Scientist: The target is a PSP1 C-terminal domain-containing protein from Thermotogota, possibly just one domain of it, and the binder is a nanobody. Both chains are numbered sequentially, with no antibody scheme.

Target: MELKARAVGVEIIPKGKIIYYSVPNGDEYERGDLVLVLGDFGLEVGKVLIPPREVVIDEVGYELKAVIRKLTDEDLEQYRKNVEDALKAFQICKQKIKEHGLPMKLLYAKYTFDRTRLIFFFSAEGRVDFRELVRDLAKIFKTRIELRQVGVRDEMKFFGGLGLCGLPTCCSTFLREFTSVTLKHAKKQQMMINPAKISGPCRRLLCCLTYEYDFYEKELEGIPDEGSTITYEGKRYKVVNVNVFLRTVTLFSEQEGEMIKLPFDYFRKGE

Starting nanobody: DVQLQASGGGSVQAGGSLRLSCVASQNLDNFVVLGWYRQVPGSQRERVALIYSKNTVYAGSVEGRFTISRDNAKNSIYLQMNNLKPEDSAVYYCRAESRNSYWGQGTQVTVSS

Predicted complex (target, then binder):
Amino acid sequence: MELKARAVGVEIIPKGKIIYYSVPNGDEYERGDLVLVLGDFGLEVGKVLIPPREVVIDEVGYELKAVIRKLTDEDLEQYRKNVEDALKAFQICKQKIKEHGLPMKLLYAKYTFDRTRLIFFFSAEGRVDFRELVRDLAKIFKTRIELRQVGVRDEMKFFGGLGLCGLPTCCSTFLREFTSVTLKHAKKQQMMINPAKISGPCRRLLCCLTYEYDFYEKELEGIPDEGSTITYEGKRYKVVNVNVFLRTVTLFSEQEGEMIKLPFDYFRKGE
Amino acid sequence: DVQLQASGGGSVQAGGSLRLSCVASQNLDNFVVLGWYRQVPGSQRERVALIYSKNTVYAGSVEGRFTISRDNAKNSIYLQMNNLKPEDSAVYYCRAESRNSYWGQGTQVTVSS
């Protein structure tokens, strides 16, 4: 029997991945509700994006933690205060980074809900010795200071940017989880392999390649691969081009110097 | 590396009391959320009581009857259960949470009518 739990989907970091938290039977939650949960950094406020539903525990991929409670009016006031103070802390930390001459870019600051930790998120190209910075910040804020280095794609979530297509990046708008992108994705989508043309502003392969992949797989089903050899009208041809947008296959016979274009329909016969 | 040892379960008549104990192998301040859960066969483990920072949270069905507490010197978490009812019968598990989550082995509570 599959083990199931009643859970809500919670967004803790804006536009971040949705994390499921268990809730008691009979408790009601609506999209937009604010809840107190235990997250990666401690006690955190999250927004319910997926109302209660049954989830199969093994399919979730991590151990479920419980929602602690919905925010009360007092909790909401504490949360707002924490956000205001985190904005002030961000400016102070930014100035201290400049004073220490550290090669790091400050992205975001947050308090845990109970203010036991103040976390600063930053990016840098290498290791940074921030021991003196932490000492200074601890004297100012009188709480445990944590600095967390984030990757370049996570940096885009905080600042946004434009993709090579000229639109806001998917990681800054709608993509909540990263999927590894390989050169196979680029080749299947008939792109020239040129690192400058298939790498995004974060210097990794374009994430958008992953969500177009299924379209190319479906459209190319039954179509011979570029570089393969087929027989047409009793002659052998090499497939030199497959154009998914024009829906044509270009064939070439080296022996006869002949180039022929055939429609995809030739290869699919009725479907 | 974190071990939790639960004890204090047993059989009791309705209206009676029991005190559950859970001893951690580490200082309780290493954890963010401490709590007790209970489970009847065929159901998910359900939260009974949590303690975090200076606050407690109880399931509605036990509020006013159960009290969670901690003793840092003994690395122990307690659940005082008063005015027990047959529907409180379950295996009770303590839980300690930080980045990771740890469970005790469970202790059976049985309440007779």

Where does the nanobody sit?

Colleague: All structures and binding effects here are computed, not measured. The nanobody covers a hydrophobic patch formed by the target's Leu36, Leu38, Leu43 and Ile68, and follows the stretch from Glu63 to Arg69. CDR1 and CDR2 lie against the patch, while CDR3 and the framework add polar contacts.

Scientist: Could the binder edit V57S, in CDR2, weaken the interaction?

Colleague: Unlikely; it is predicted to strengthen it. Val57 only grazes the target's Ile68 and Arg69. Ser57 nestles against Ile68 and hydrogen-bonds to its backbone, which valine's side chain cannot do. The binder's Glu46 and Arg47 also reach the target's Pro24, and Arg47 gains a salt bridge to Asp27, suggesting a closer fit. This mutant becomes the template for further edits.

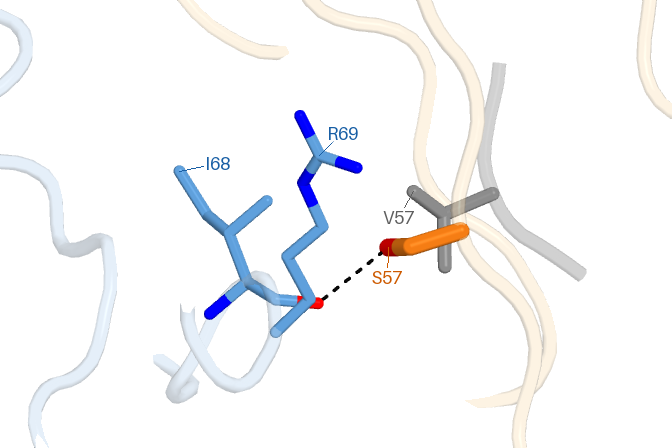
V57S beside the target's Ile68 and Arg69, with the old side chain gray, the new one orange and target residues blue. Each close-up shows one of several predicted models, with close polar atoms joined by dashes; the text goes by what most predictions agree on, which may be fewer bonds.

Scientist: Do Y52F and N55G together, both in CDR2, give the target a stronger partner than the template?

Colleague: Yes, a stronger predicted partner, and both edits carry forward. Phe52 loses tyrosine's hydrogen bond to the target's Arg69 but still lies against it and Leu36, Leu43 and Ile68. Position 55 makes no lasting contact either way. The binder's Lys54 gains a backbone hydrogen bond to Arg69 and touches Phe113 and Asp114, while its Trp103 loses a hydrogen bond to Glu63. The less polar ring may suit the patch, or glycine may ease the turn; this mutant cannot separate them.

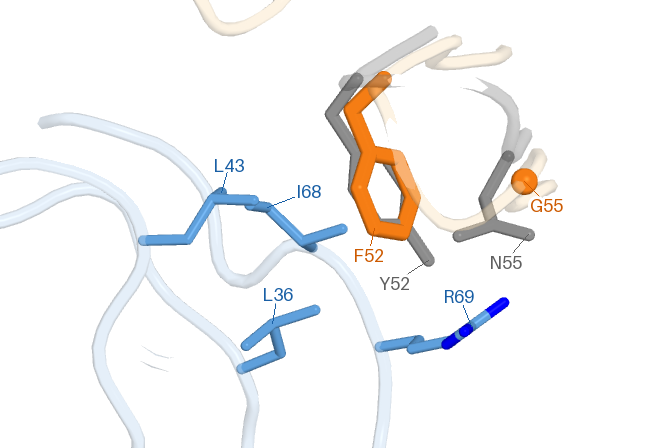
Y52F and N55G, with the target's Leu36, Leu43, Ile68 and Arg69.

Scientist: True or false: R99K, in CDR3, strengthens binding.

Colleague: False; predicted binding is essentially unchanged. Neither arginine nor lysine holds a steady contact with the target here, and the positive charge is conserved. The template keeps Arg99.

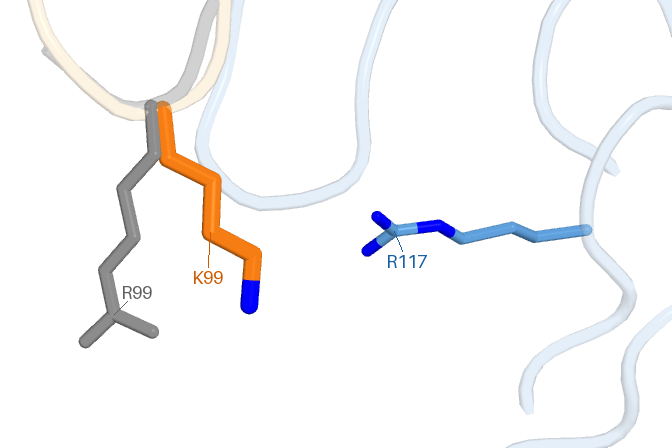
R99K, with the target's Arg117.

Scientist: Does the mutant with F52W and CDR3's R95N bind more tightly than the template?

Colleague: No, far less tightly by prediction. The template has Phe52 on the hydrophobic patch and Arg95 in a salt bridge with the target's Glu63, but the mutant has no reliable placement. Tryptophan may be too bulky, though I cannot assign the loss to either edit. Neither is kept.

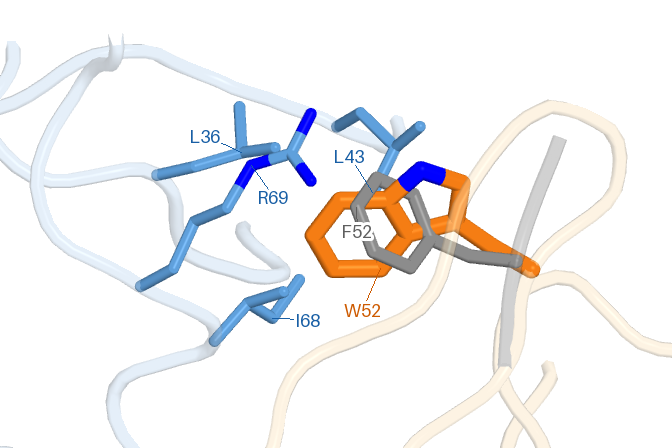
F52W laid onto the template's pose, with the target's Leu36, Leu43, Ile68 and Arg69.

Scientist: How would you characterise the impact of S57Q on the bound state?

Colleague: It is predicted to be greatly destabilised, with no trustworthy pose. Glutamine can form hydrogen bonds too, but is probably too long to fit where serine meets the backbone of the target's Ile68. Ser57 stays.

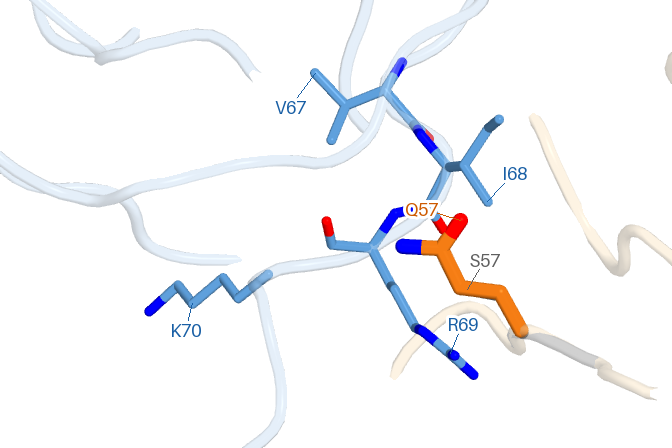
S57Q laid onto the template's pose, with the target's Val67, Ile68, Arg69 and Lys70.

Scientist: Should S57Y combined with S101R, in CDR3, be considered a downgrade?

Colleague: Yes, a large predicted downgrade, so both are dropped. Ser57 bonds to the target's Ile68, and Ser101 just brushes Glu63. With both enlarged, the binding geometry is uncertain. Crowding at 57 would fit the glutamine result, but Arg101 could contribute too.

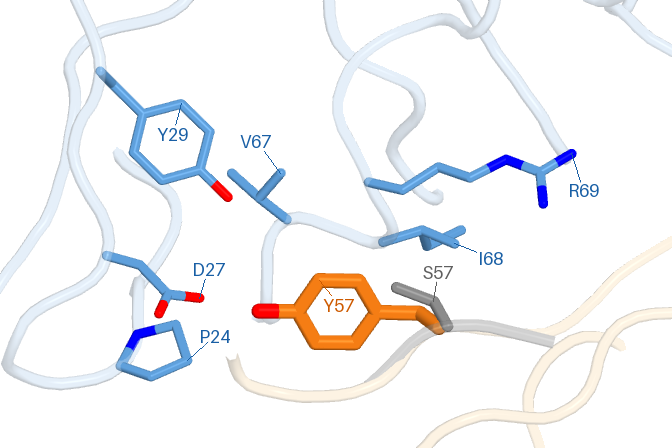
S57Y laid onto the template's pose, with the target's Pro24, Asp27, Tyr29 and Val67 to Arg69.

Scientist: Could S101T weaken the interaction?

Colleague: Yes, it likely weakens it greatly. Yet where serine hardly reaches the target's Glu63, threonine rests against it and forms a hydrogen bond. These contacts do not explain the loss, although the branched side chain might disturb CDR3. Ser101 stays.

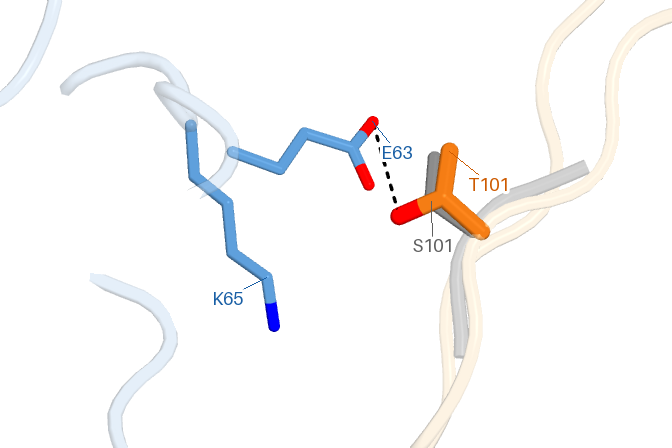
S101T, with the target's Glu63 and Lys65.

Scientist: Does K54E, in CDR2, give the target a stronger partner?

Colleague: No, a much weaker predicted one. Both residues make the backbone hydrogen bond to the target's Arg69 and touch Phe113 and Asp114. Charge is the likely difference: lysine complements Asp114, whereas glutamate would repel it. The template keeps Lys54.

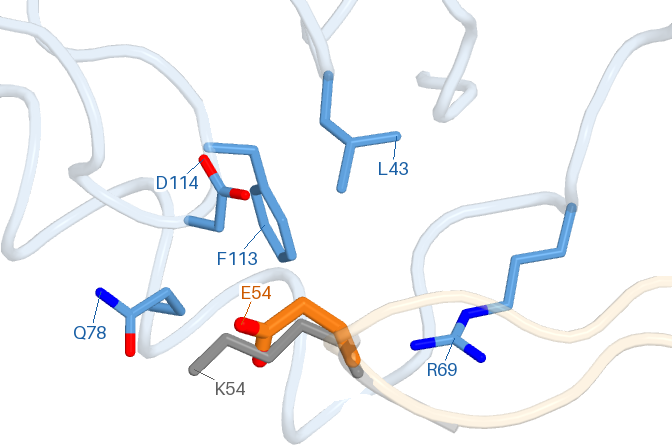
K54E, with the target's Leu43, Arg69, Gln78, Phe113 and Asp114.

Scientist: True or false: R95S strengthens binding.

Colleague: True, predicted binding improves, and this mutant becomes the template. The salt bridge to the target's Glu63 disappears, Ser95 makes no steady contact, and the binder's Val33 and Glu97 draw away from Leu38. Those losses cannot explain a gain. Perhaps accommodating the long, charged arginine costs more than its salt bridge repays.

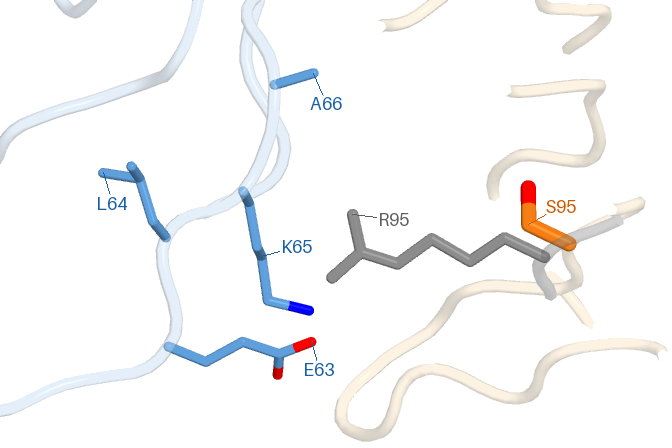
R95S, with the target's Glu63, Leu64, Lys65 and Ala66.

Scientist: Does the mutant with F52Y and S95R bind more tightly than this template?

Colleague: No, it is expected to bind less tightly, and is set aside. Arg95 regains its salt bridge to the target's Glu63 and bonds to the Leu64 backbone, and contacts with Leu38 return. Tyr52 hydrogen-bonds to Arg69 but leaves Leu43. Meanwhile the binder's Lys54 and Thr56 lose their backbone bonds to Arg69, and its Tyr37 leaves Ala66. The restored contacts apparently do not compensate, though either edit could be responsible.

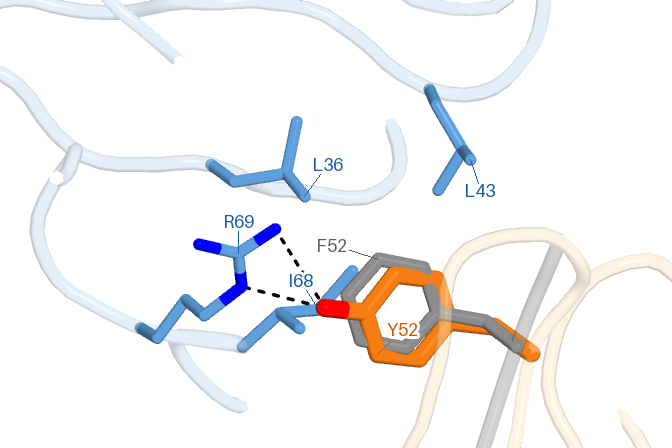
F52Y, with the target's Leu36, Leu43, Ile68 and Arg69.

Scientist: What does S57V do to the bound state?

Colleague: It strongly destabilises it in the prediction. Valine still touches the target's Ile68 and Arg69, but the hydrogen bond to the Ile68 backbone is gone. The binder's Tyr37, Gln44 and Glu46 also lose hold of Ala66, Ile57 and Pro24, respectively. Ser57 seems to help seat the whole framework face, and it stays.

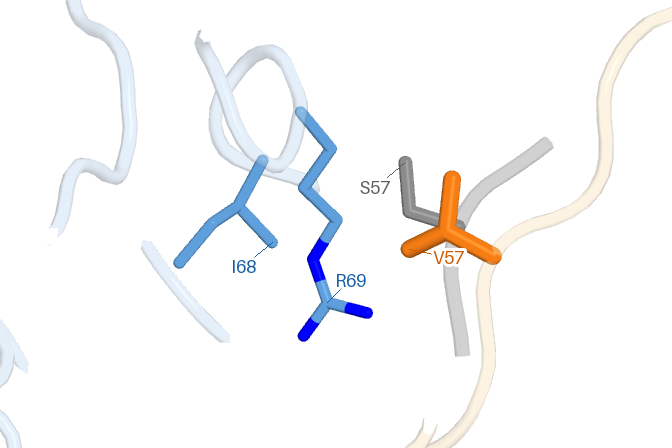
S57V, with the target's Ile68 and Arg69.

Scientist: Is G55Y with A59R, both in CDR2, a downgrade?

Colleague: Yes, a severe predicted downgrade. Gly55 only skims the target's Arg69, whereas Tyr55 reaches Phe113, and the binder's Ser53 meets Asp114. But Arg59 loses alanine's contact with Pro24, the binder's Glu46 leaves Pro24 and Asn25, and its Gln44 leaves the target's Ile57. Added bulk may tilt the nanobody, with either edit the possible cause. Neither is kept.

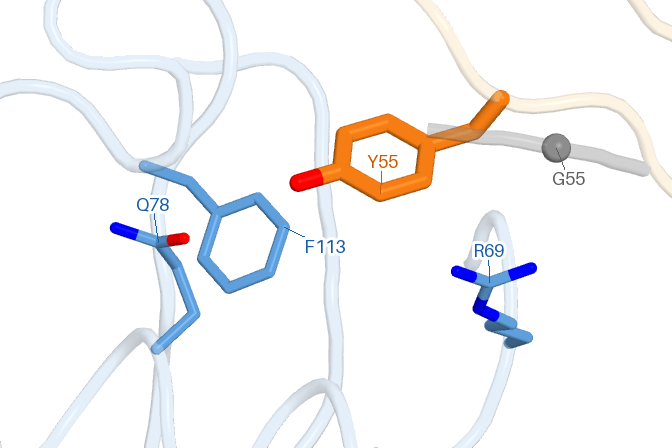
G55Y, with the target's Arg69, Gln78 and Phe113.

Scientist: Could F52Y with E97W, in CDR3, weaken the interaction?

Colleague: Yes, it likely weakens it sharply. In the template, Phe52 covers the patch and Glu97 lightly touches the target's Leu38 and Lys65. The mutant finds no dependable pose, so there are no new contacts to interpret or to separate the edits. The template stands.

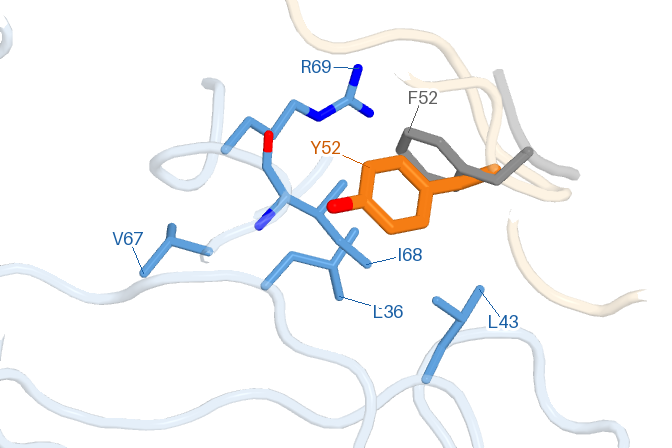
F52Y laid onto the template's pose, with the target's Leu36, Leu43 and Val67 to Arg69.

Scientist: Does T56V, in CDR2, give the target a stronger partner?

Colleague: No, an equivalent one by prediction. Position 56 bonds to the target's Arg69 through its own backbone, which the similarly shaped valine preserves. The hydroxyl appears dispensable, but with no gain, Thr56 stays.

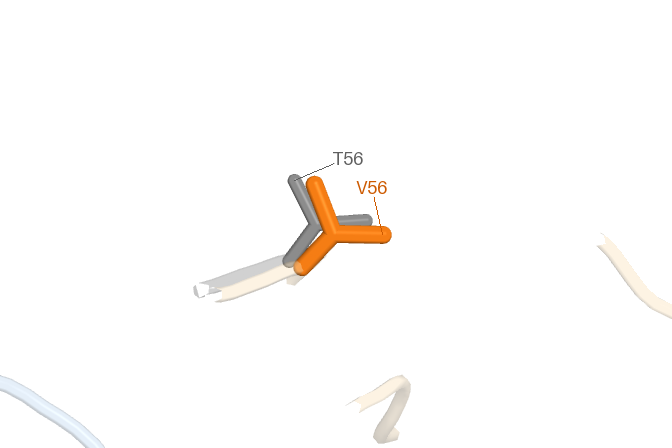
T56V, with no target residue close enough to be drawn.

Scientist: True or false: S101Y strengthens binding.

Colleague: False; predicted binding gets much weaker. In this template, Ser101 hydrogen-bonds to the target's Glu63 and Lys65. Tyrosine leans against them instead and bonds to the Ala66 backbone. Since threonine and the arginine-containing mutant also fare badly, the position seems to favor a small, unbranched residue. Ser101 stays.

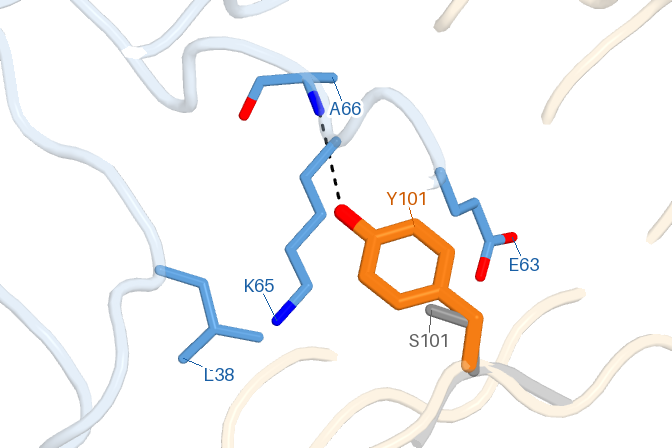
S101Y, with the target's Leu38, Glu63, Lys65 and Ala66.

Scientist: Does the mutant with F52Y and S57V bind more tightly?

Colleague: No, it is computed to bind far less tightly, and is dropped. Tyr52 hydrogen-bonds to the target's Arg69, but Val57 loses the Ile68 bond and most of its contact. The binder's Gln44 and Glu46 let go, and its Arg99 approaches the target's like-charged Arg148. Regaining contacts with Leu38 and Glu63 does not make up for this. S57V alone causes a large loss, so it could account for this one.

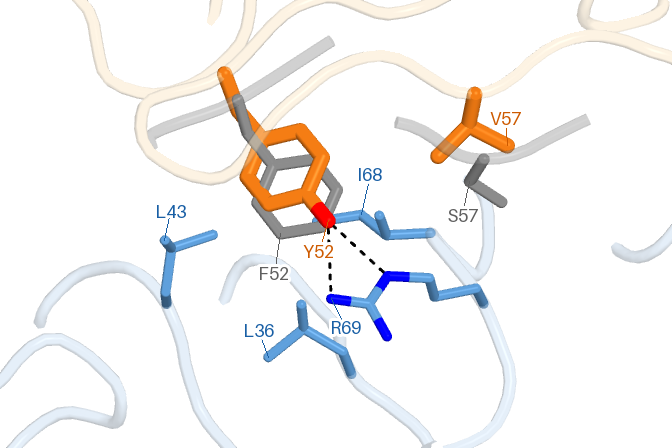
F52Y and S57V, with the target's Leu36, Leu43, Ile68 and Arg69.

Scientist: How does F52Y alone affect the bound state?

Colleague: It is predicted to destabilise it. Tyrosine gains a hydrogen bond to the target's Arg69 but loses phenylalanine's packing against Leu43 and Arg69. The binder's Lys54 and Thr56 lose their backbone bonds to Arg69, and its Gln44 leaves the target's Ile57. This isolates the hydroxyl, which seems to compete with the CDR2 backbone for Arg69. Phe52 stays.

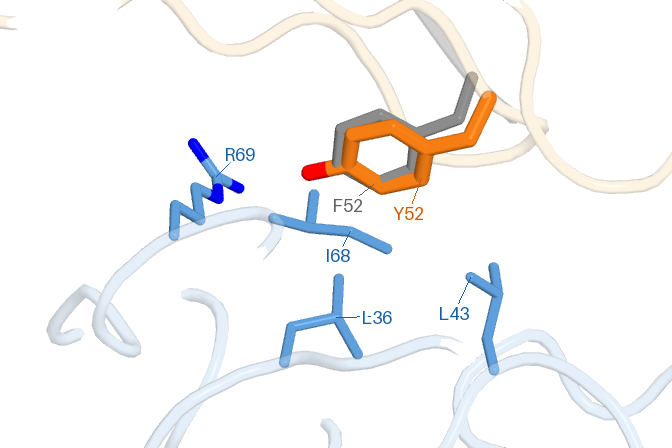
F52Y alone, with the target's Leu36, Leu43, Ile68 and Arg69.

Scientist: Which design is best overall?

Colleague: The template carrying Y52F, N55G, V57S and R95S. It is predicted to bind far better than the starting nanobody, with a confidently modelled interface.

Final nanobody: DVQLQASGGGSVQAGGSLRLSCVASQNLDNFVVLGWYRQVPGSQRERVALIFSKGTSYAGSVEGRFTISRDNAKNSIYLQMNNLKPEDSAVYYCSAESRNSYWGQGTQVTVSS

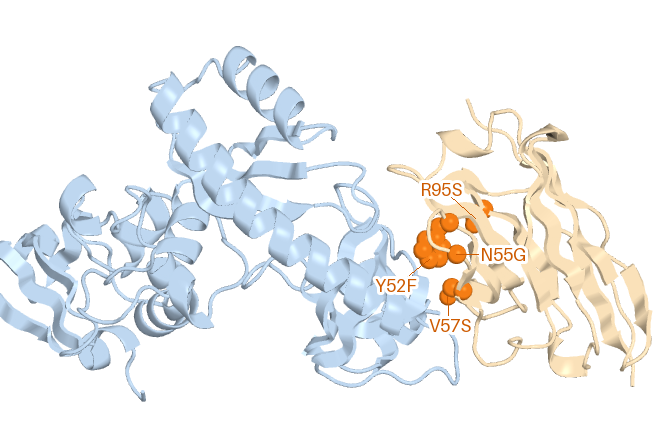
The whole final complex, with the target pale blue, the binder pale orange and side chains that differ from the start as orange spheres.

Scientist: So what does this target want from a binder?

Colleague: The predictions favor a close-fitting CDR2. That means phenylalanine at 52 on the target's hydrophobic patch, serine at 57 bonding to the Ile68 backbone, and lysine at 54 near Asp114, with the backbones of 54 and 56 free to engage Arg69. The binder's Val32 and Leu50 also cover the patch, and its Glu46 and Arg47 hold the region from Pro24 to Asp27, though these are unedited. Gly55 and Ala59 belong to the best design, but their individual value is unresolved.

In CDR3, the predictions favor serine over arginine at 95, and serine at 101 beside the target's Glu63 and Lys65. Conservative edits at 56 and 99 make little difference. They argue against tyrosine at 52, glutamate at 54, and larger side chains at 57 or 101, even when an edit offers a new hydrogen bond.